Side-chain substitutions in a minibinder against cytidine deaminase

The target is cytidine deaminase, with the sequence: MDKRELMIVAEKAKEMAYAPYSNFKVGAALLAKDGVVFTGCNVENASYGATCCAERVAIFKAVSDGYKDFEAIAISGGKKFTYPCGICRQVLVEFNPDMRVIIGESNGELKEYKASELLPEFFGPKELK

The starting minibinder has the sequence: GPPPGPDENDPEIVELRRELRAVLAELEEMVRTGRSTRERVYELHRELLRAGDILKHQGAADYPLAPRADAAVYRLLQ

The predicted pose of the binder on its target:
Amino acid sequence: MDKRELMIVAEKAKEMAYAPYSNFKVGAALLAKDGVVFTGCNVENASYGATCCAERVAIFKAVSDGYKDFEAIAISGGKKFTYPCGICRQVLVEFNPDMRVIIGESNGELKEYKASELLPEFFGPKELK
Amino acid sequence: GPPPGPDENDPEIVELRRELRAVLAELEEMVRTGRSTRERVYELHRELLRAGDILKHQGAADYPLAPRADAAVYRLLQ
Repeated sequence: MDKRELMIVAEKAKEMAYAPYSNFKVGAALLAKDGVVFTGCNVENASYGATCCAERVAIFKAVSDGYKDFEAIAISGGKKFTYPCGICRQVLVEFNPDMRVIIGESNGELKEYKASELLPEFFGPKELK
Repeated sequence: GPPPGPDENDPEIVELRRELRAVLAELEEMVRTGRSTRERVYELHRELLRAGDILKHQGAADYPLAPRADAAVYRLLQ
């Protein structure tokens, strides 16, 4: 699945968002190395700390289904490029510092990063052994 | 260099952060004086969630502003 196809899946996933407080909807599409795709959308909560970003929803679903080898994630949000927040950046690098992170604008333009580029001073399982 | 992220000078981001600082300042004043109304606390809570979640979802969270404001809300509702 190429990055434009993955972004289309993320855009569709956005429509399921529960965002009553911000009305800012985000969708995510997570590609596992065997080709399975997991989707996520943001789920807001009246307790600010309980709000969960689309990226984490997708990864947590995948992990709970026994998948932990991820190749790419596409993130679809507002009109401008929607970057993952700091917590989500750490969650991405936990599983694959080389994961392709694809973000887009409403004009169809895409940007791609490695997860480690979004969090250059990350720490992970290797550092904590 | 700095990691990729939204333009910190985007007028929307600047305004949302200003709104969060104002929400926090009012909530902290209420905690300090013990003078609040439940209605005003709920109004500030709604603005906290709106501004805080917009910033978070686009990768521009102003940590620790929104978490501090959230904590003040729960203290005032005890």

None of these binders has been made or assayed, and all structures and effects on binding are computed predictions.

1. The first mutant carries D53Y in the binder's second helix, where the aspartate lies against target E44 and Y48. Predicted affinity increases, and the mutant becomes the running best. The tyrosine keeps those neighbours, reaches target Y21 and T51, and hydrogen-bonds to the target backbone at N45, S47 and Y48, while binder K56 loses contact with target Y48 and C53. The gain may come from the added contacts or from removing a negative charge beside target E44.

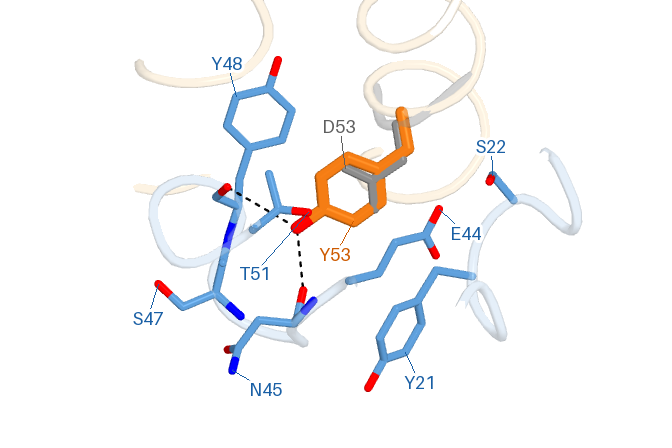
D53Y among target Y21, E44, Y48 and T51, with the old side chain in gray, the new one in orange and target residues in blue. These views use one predicted model apiece and draw its polar contacts as dashes; the discussion ignores those that don't recur across predictions.

2. G52A/K56Q/H57F/Q58E alters the same helix. Binder G52 grazes target Y48, K56 touches target C85, and Q58 touches target F24. Binder H57 rests on target F24, V26 and N42 and hydrogen-bonds to N42 and E44. The mutant is a poorer predicted binder than the running best. A52 meets target Y48, and Q56 and E58 retain the earlier packing. F57 extends to target T51 and C53 but cannot form the histidine's hydrogen bonds. Leaving those polar partners unsatisfied is a plausible cost, although no substitution is isolated.

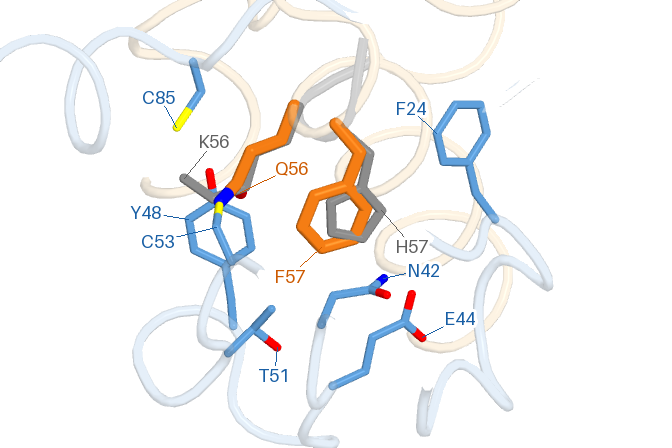
H57F and K56Q, shown with target F24, N42, E44, C53 and C85.

3. Y53N puts a small, neutral amide in place of the ring lying among target Y21, E44, Y48 and T51. The substitution is predicted to be harmless, with no clear gain, so the running best keeps Y53. Asparagine touches only target E44 and Y48 and lacks the bonds to the backbone, while binder K56 regains target Y48 and C53. This suggests that the benefit of replacing aspartate owes more to losing the charge than to gaining the ring.

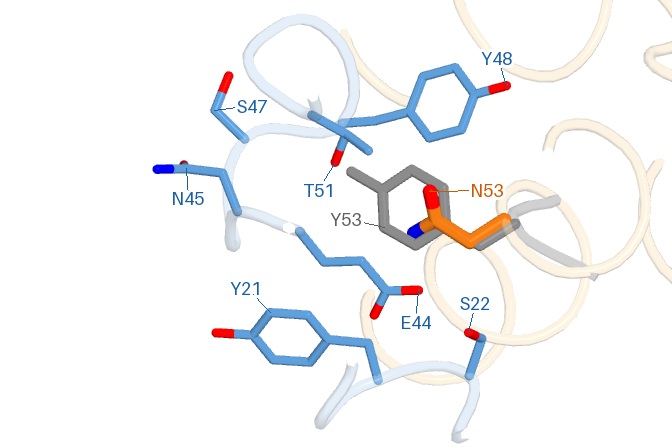
Y53N, shown with target Y21, E44, Y48 and T51.

4. In I54S/A61H/A66M/P67L, the original I54 contacts target F24, A61 lies in a loop without a stable partner, and A66 and P67 of the third helix lean on target Y48. Predicted affinity decreases sharply. H61 hydrogen-bonds to target Y48 and M66 stays against it, but S54 leaves the target and L67 only skims target G49. Binder Y53 also loses its bonds to target S47 and Y48. Lost nonpolar packing may outweigh the additions, though the individual effects cannot be separated.

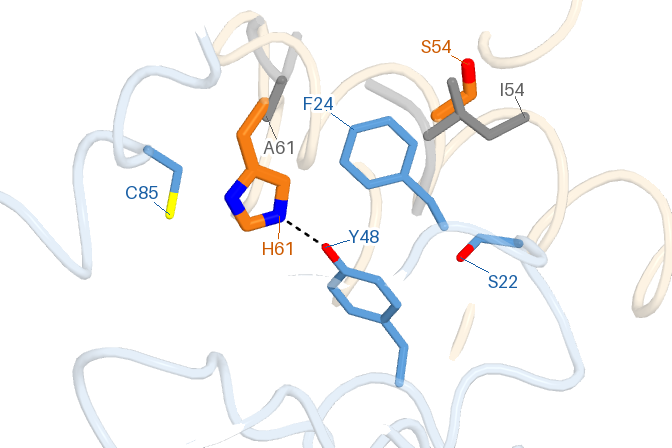
A61H and I54S beside target S22, F24, Y48 and C85.

5. G5E/D10E/H57F/A66D changes a glycine loosely adjoining target Y83 and R89, the aspartate paired with target K80, the histidine bonded to target N42 and E44, and an alanine on target Y48. By the model, this mutant is far less likely to bind. Yet E5 forms a salt bridge with target R89, E10 preserves the one with target K80, and D66 hydrogen-bonds to target Y48. Possible causes are the renewed loss of the histidine's hydrogen bonds and the cost of stripping water from a carboxylate at position 66.

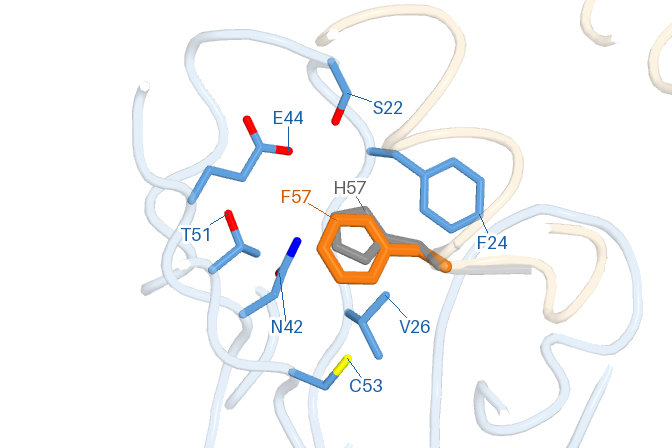
H57F among target F24, V26, N42, E44, T51 and C53.

6. P6Y/R50M/G52A/Y53T replaces a proline resting on target Y83, an arginine at the fringe of target Y21 and S22, the glycine near target Y48, and the tyrosine beside target E44. The combination is predicted to be very damaging. Y6 scarcely reaches target Y83, M50 remains peripheral, and A52 touches target Y48 as binder P67 loses it. T53 contacts only target S22 and E44. Poorer packing in both the N-terminal loop and the second helix may contribute.

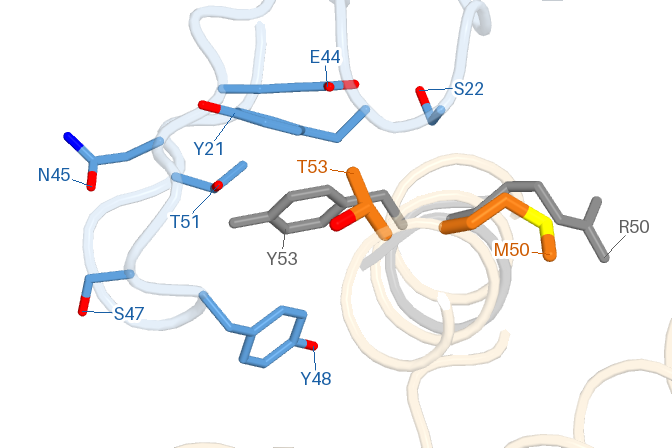
Y53T and R50M, shown with target Y21, S22, E44 and Y48.

7. G52F/I54Y/H57Y/G59F introduces large aromatic side chains. Beforehand, G52 lies near target Y48, I54 touches target F24, H57 bonds to target N42 and E44, and G59 shares a main-chain hydrogen bond with target Y83. The mutant is a much poorer predicted binder. F52 meets target Y48 and Y57 keeps the histidine's hydrogen-bond partners, but Y54 and F59 make no lasting contact. Binder P6 and D10 also disengage from target Y83 and K80. The rings may be too bulky, or the loop may need glycine's flexibility at position 59.

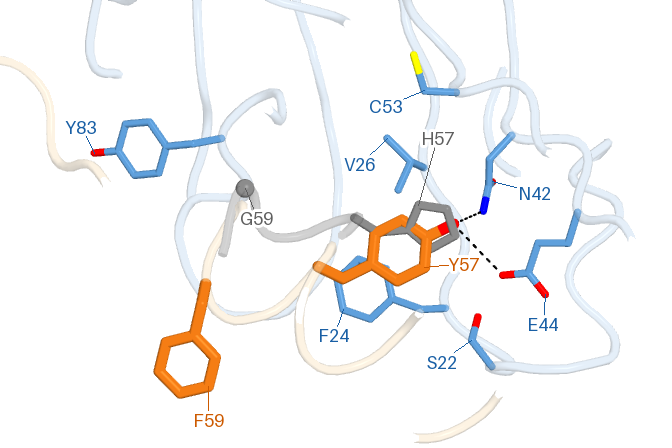
H57Y and G59F, shown with target F24, V26, N42, E44 and Y83.

8. D10T/Y53L/Q58V/A61G replaces the salt-bridge partner of target K80, the tyrosine against target Y21 and Y48, the glutamine on target F24, and an unengaged alanine. Predicted affinity is essentially unchanged, and the running best stands. T10 loses the salt bridge and G61 remains free. L53 reproduces the tyrosine's packing without its hydrogen bonds, while V58 keeps target F24 and adds a main-chain bond to target Y83. The lost polar contacts appear dispensable, unless the gains mask their absence.

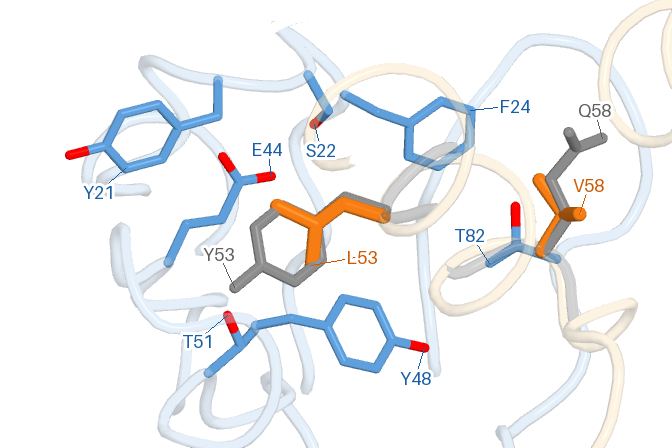
Y53L and Q58V beside target Y21, F24, E44, Y48 and T51.

9. D70N neutralizes a third-helix aspartate that lies on target Y48 and hydrogen-bonds to its backbone. The substitution is predicted to be tolerated without benefit and is not carried forward. Asparagine preserves these interactions, and binder Y74 gains a hydrogen bond to target S47. The position therefore seems not to require a negative charge.

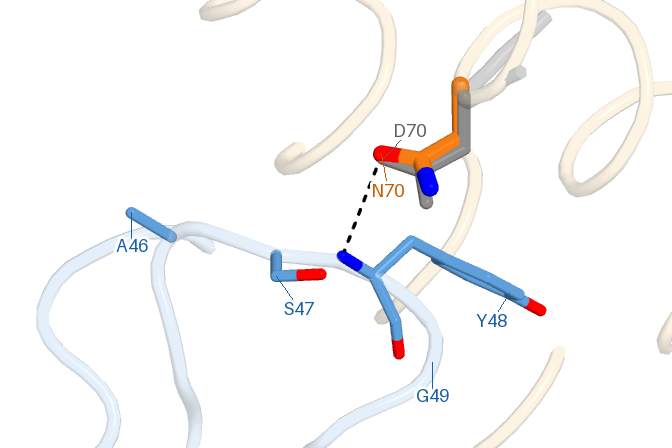
D70N alongside target A46, S47, Y48 and G49.

10. G5Y/D10S/G52I/D70M replaces the glycine bordering target Y83 and R89, the aspartate paired with target K80, and the glycine and aspartate next to target Y48. The mutant is much less likely to bind, by the model. It cannot be placed reliably on the target, so no contacts explain the result. Crowding where the glycines stood is one possibility.

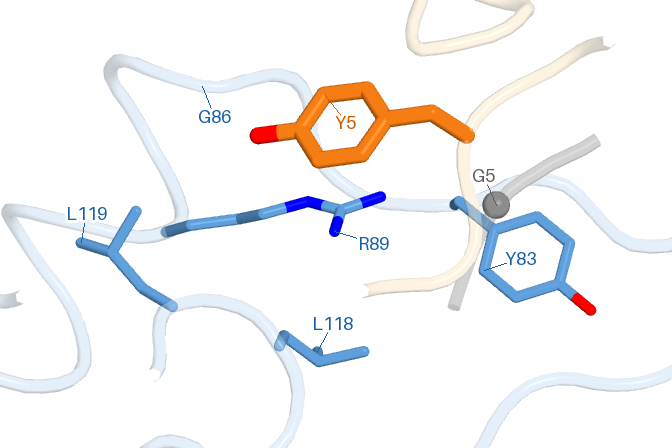
G5Y, shown with target Y83, G86, R89 and L118.

11. L49H changes a second-helix leucine nestled against target Y21, A46 and Y48. This single substitution is predicted to be highly harmful. Histidine retains target Y21 and A46 and even hydrogen-bonds to the backbone of A46, but loses Y48. A site flanked by aromatic rings probably favors a nonpolar side chain, and the new bond seems not to repay the burial of a polar imidazole.

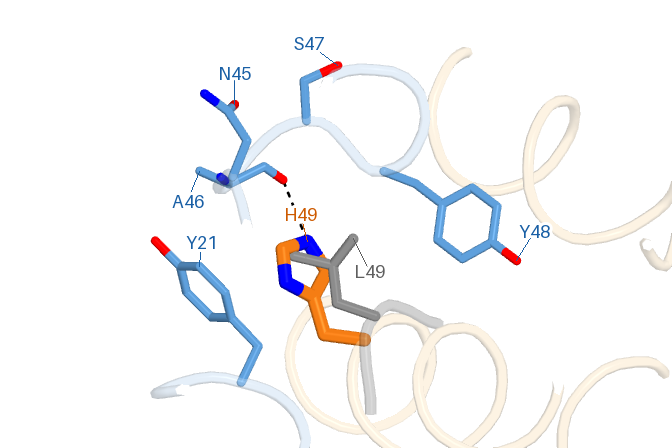
L49H among target Y21, A46 and Y48.

12. Y53T, now on its own, removes the ring that contacts target Y21, E44, Y48 and T51. Predicted affinity decreases. Threonine touches target S22 and E44, and binder K56 returns to target Y48 and C53. Small size and lost hydrogen bonds are unlikely to be the whole reason, since asparagine is tolerated. Threonine, however, gives up target Y48, and branching at its β-carbon generally suits a helix poorly.

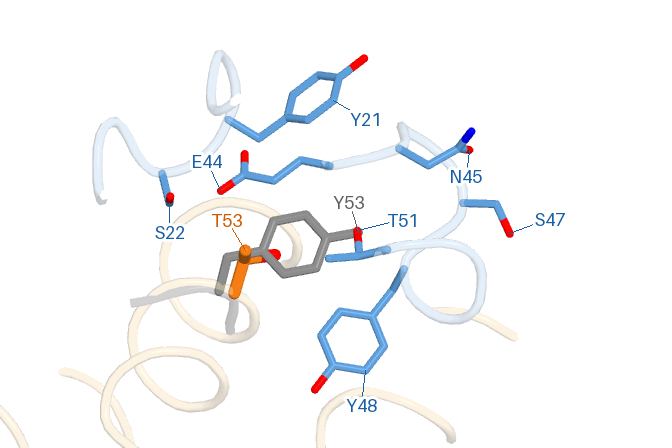
Y53T, shown with target Y21, S22, E44, Y48 and T51.

13. In P3R/L49V/R50K/I54L, the outgoing P3 lies on target L118 and P120, L49 sits among target Y21, A46 and Y48, R50 brushes target Y21 and S22, and I54 meets target F24. The result is a poorer predicted binder. K50 stays marginal and L54 adds target S22. R3 trades the proline's packing for a position near the positive charge of target R89, and the shorter V49 reaches only target Y21. Repulsion, reduced nonpolar contact or both could account for the decline.

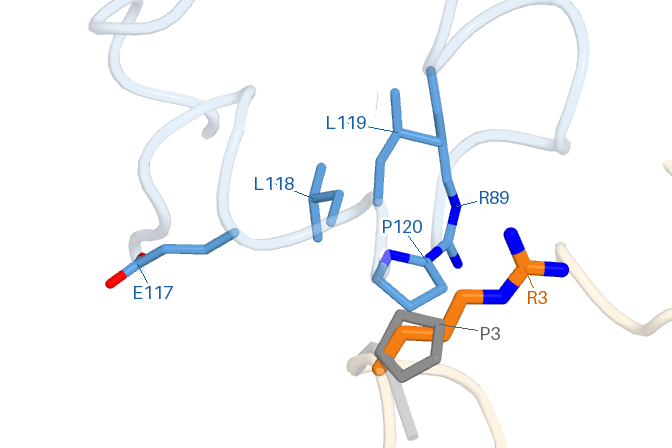
P3R, shown with target R89, L118 and P120.

14. P4F/Y53I/Q58M/A66V changes the proline that touches target Y113 and L118 and bonds through its backbone to target R89, together with Y53 and A66 on target Y48 and Q58 on target F24. Predicted affinity decreases greatly. F4 keeps the proline's contacts and adds target E117, while M58 and V66 keep their partners. I53 touches target S22, E44 and Y48 but loses Y21, T51 and the backbone bonds. Binder P67 and D70 no longer lie against target Y48. The β-branched residues at 53 and 66 may disturb how the helices sit, although neither is tested alone.

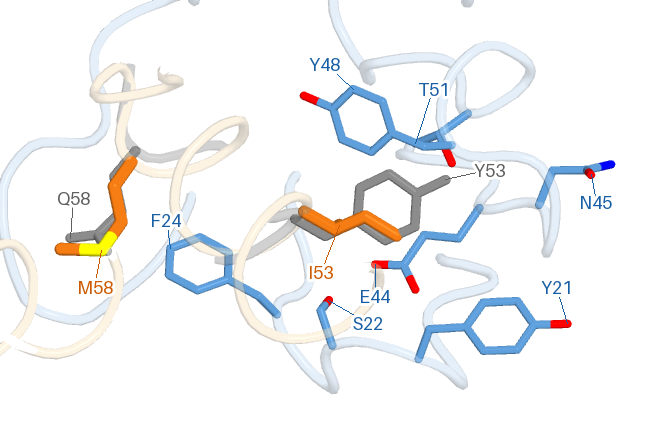
Y53I and Q58M beside target S22, F24, E44 and Y48.

15. K56M/L65A/P67Y/D70E spans the second and third helices. Binder K56 touches target C85 near the like charge of target R56, L65 has no persistent contact, and P67 and D70 lie on target Y48, with D70 bonded to its backbone. The combination is predicted to be advantageous and becomes the running best. M56 fits against target Y48, T51, C53 and C85, and Y67 covers target Y48 and G49. The longer E70 hydrogen-bonds to target S47 and the backbone of Y48 and G49, while A65 stays out of contact. Binder Y63 now bonds to the target backbone at G86 and I87, though Y53 loses its bond to target Y48. Relief of repulsion and closer enclosure of target Y48 are likely contributors, but the credit belongs to the set.

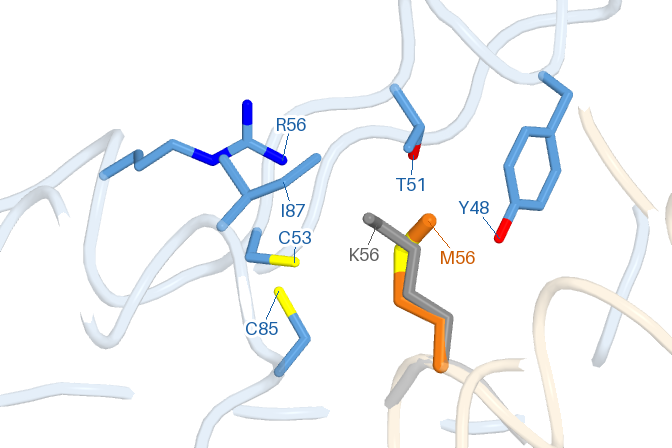
K56M among target Y48, T51, C53, R56 and C85.

16. Y67F removes the hydroxyl from the newly introduced ring on target Y48 and G49. Predicted affinity stays about level with the running best, which retains Y67. Phenylalanine covers the same residues, and binder Y74 gains a hydrogen bond to target S47. Whatever this position contributes probably comes from the ring rather than the hydroxyl.

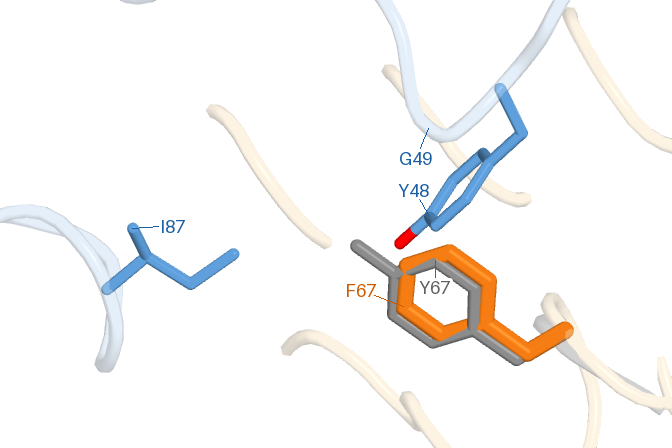
Y67F alongside target Y48, G49 and I87.

17. P4A/Y53R/A66V/E70D alters the proline on target Y113 and L118, the tyrosine beside target E44, the alanine on target Y48, and the glutamate bonded along target S47 to G49. The set is predicted to be severely damaging. No dependable bound arrangement emerges, leaving the cause unresolved. Arginine might have complemented target E44, but any such attraction does not rescue this combination.

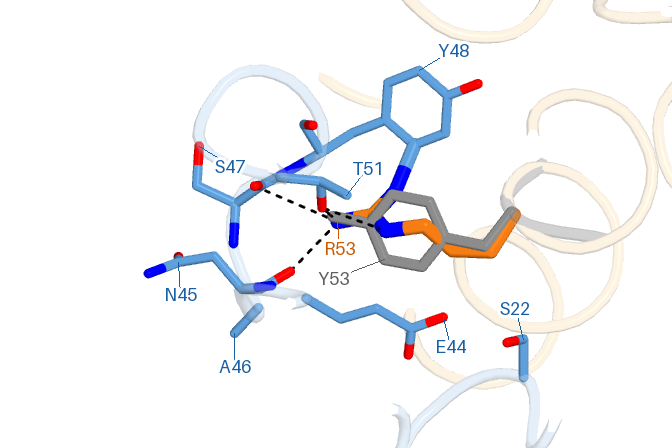
Y53R, shown with target E44, N45, S47, Y48 and T51.

18. In I54D/M56F/H57M/Y63F, the original I54 touches target S22, M56 lies among target Y48, T51, C53 and C85, H57 bonds to target N42 and E44, and Y63 bonds to the target backbone at G86 and I87. By the model, the mutant is far less likely to bind. Its position on the target is too uncertain to assign contacts. On chemical grounds, losing the hydrogen-bonding groups at 57 and 63 or forcing a rigid ring into position 56 could be costly.

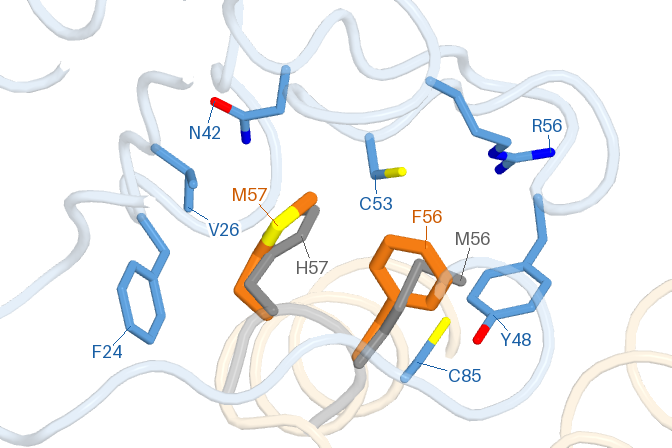
H57M and M56F, shown with target F24, N42, Y48, C53 and C85.

The best design overall is mutant 15, which carries D53Y/K56M/L65A/P67Y/D70E relative to the starting design. It is a far better predicted binder than the start, and its interface is modelled with confidence.

Its sequence is: GPPPGPDENDPEIVELRRELRAVLAELEEMVRTGRSTRERVYELHRELLRAGYILMHQGAADYPAAYRAEAAVYRLLQ

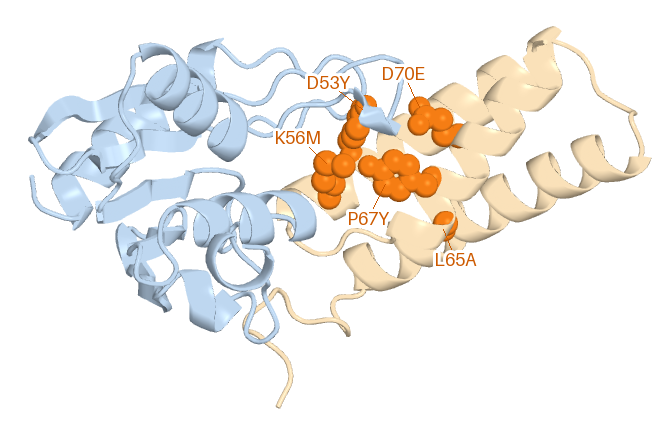
The whole final complex, with the target in pale blue, the binder in pale orange and side chains that differ from the start as orange spheres.

The predictions favor a binder that surrounds target Y48 using positions 49, 53 and 56 of the second helix and 66, 67 and 70 of the third. Single substitutions give the firmest guidance. Position 49 prefers nonpolar leucine to histidine. Position 53 favors an uncharged residue that reaches target Y48 without β-branching: tyrosine, asparagine or, in one combination, leucine. Position 67 accepts tyrosine or phenylalanine. Methionine at 56, a ring at 67 and glutamate at 70 are favored as a group, together with alanine at 65, and their separate contributions are unknown.

Around this core, the combined mutants more tentatively support keeping binder H57 for its hydrogen bonds to target N42 and E44, a nonpolar residue at 54, glycine at 59, tyrosine at 63 and alanine at 66. The same holds for binder prolines 3, 4 and 6, which together cover target Y83, Y113, L118 and P120. The predictions disfavor like charges beside target E44 and possibly R56 and R89, as well as combinations that put bulky residues in place of interface glycines. An added hydrogen bond or salt bridge is not in itself a sign of higher predicted affinity, particularly when nonpolar packing is lost along with it.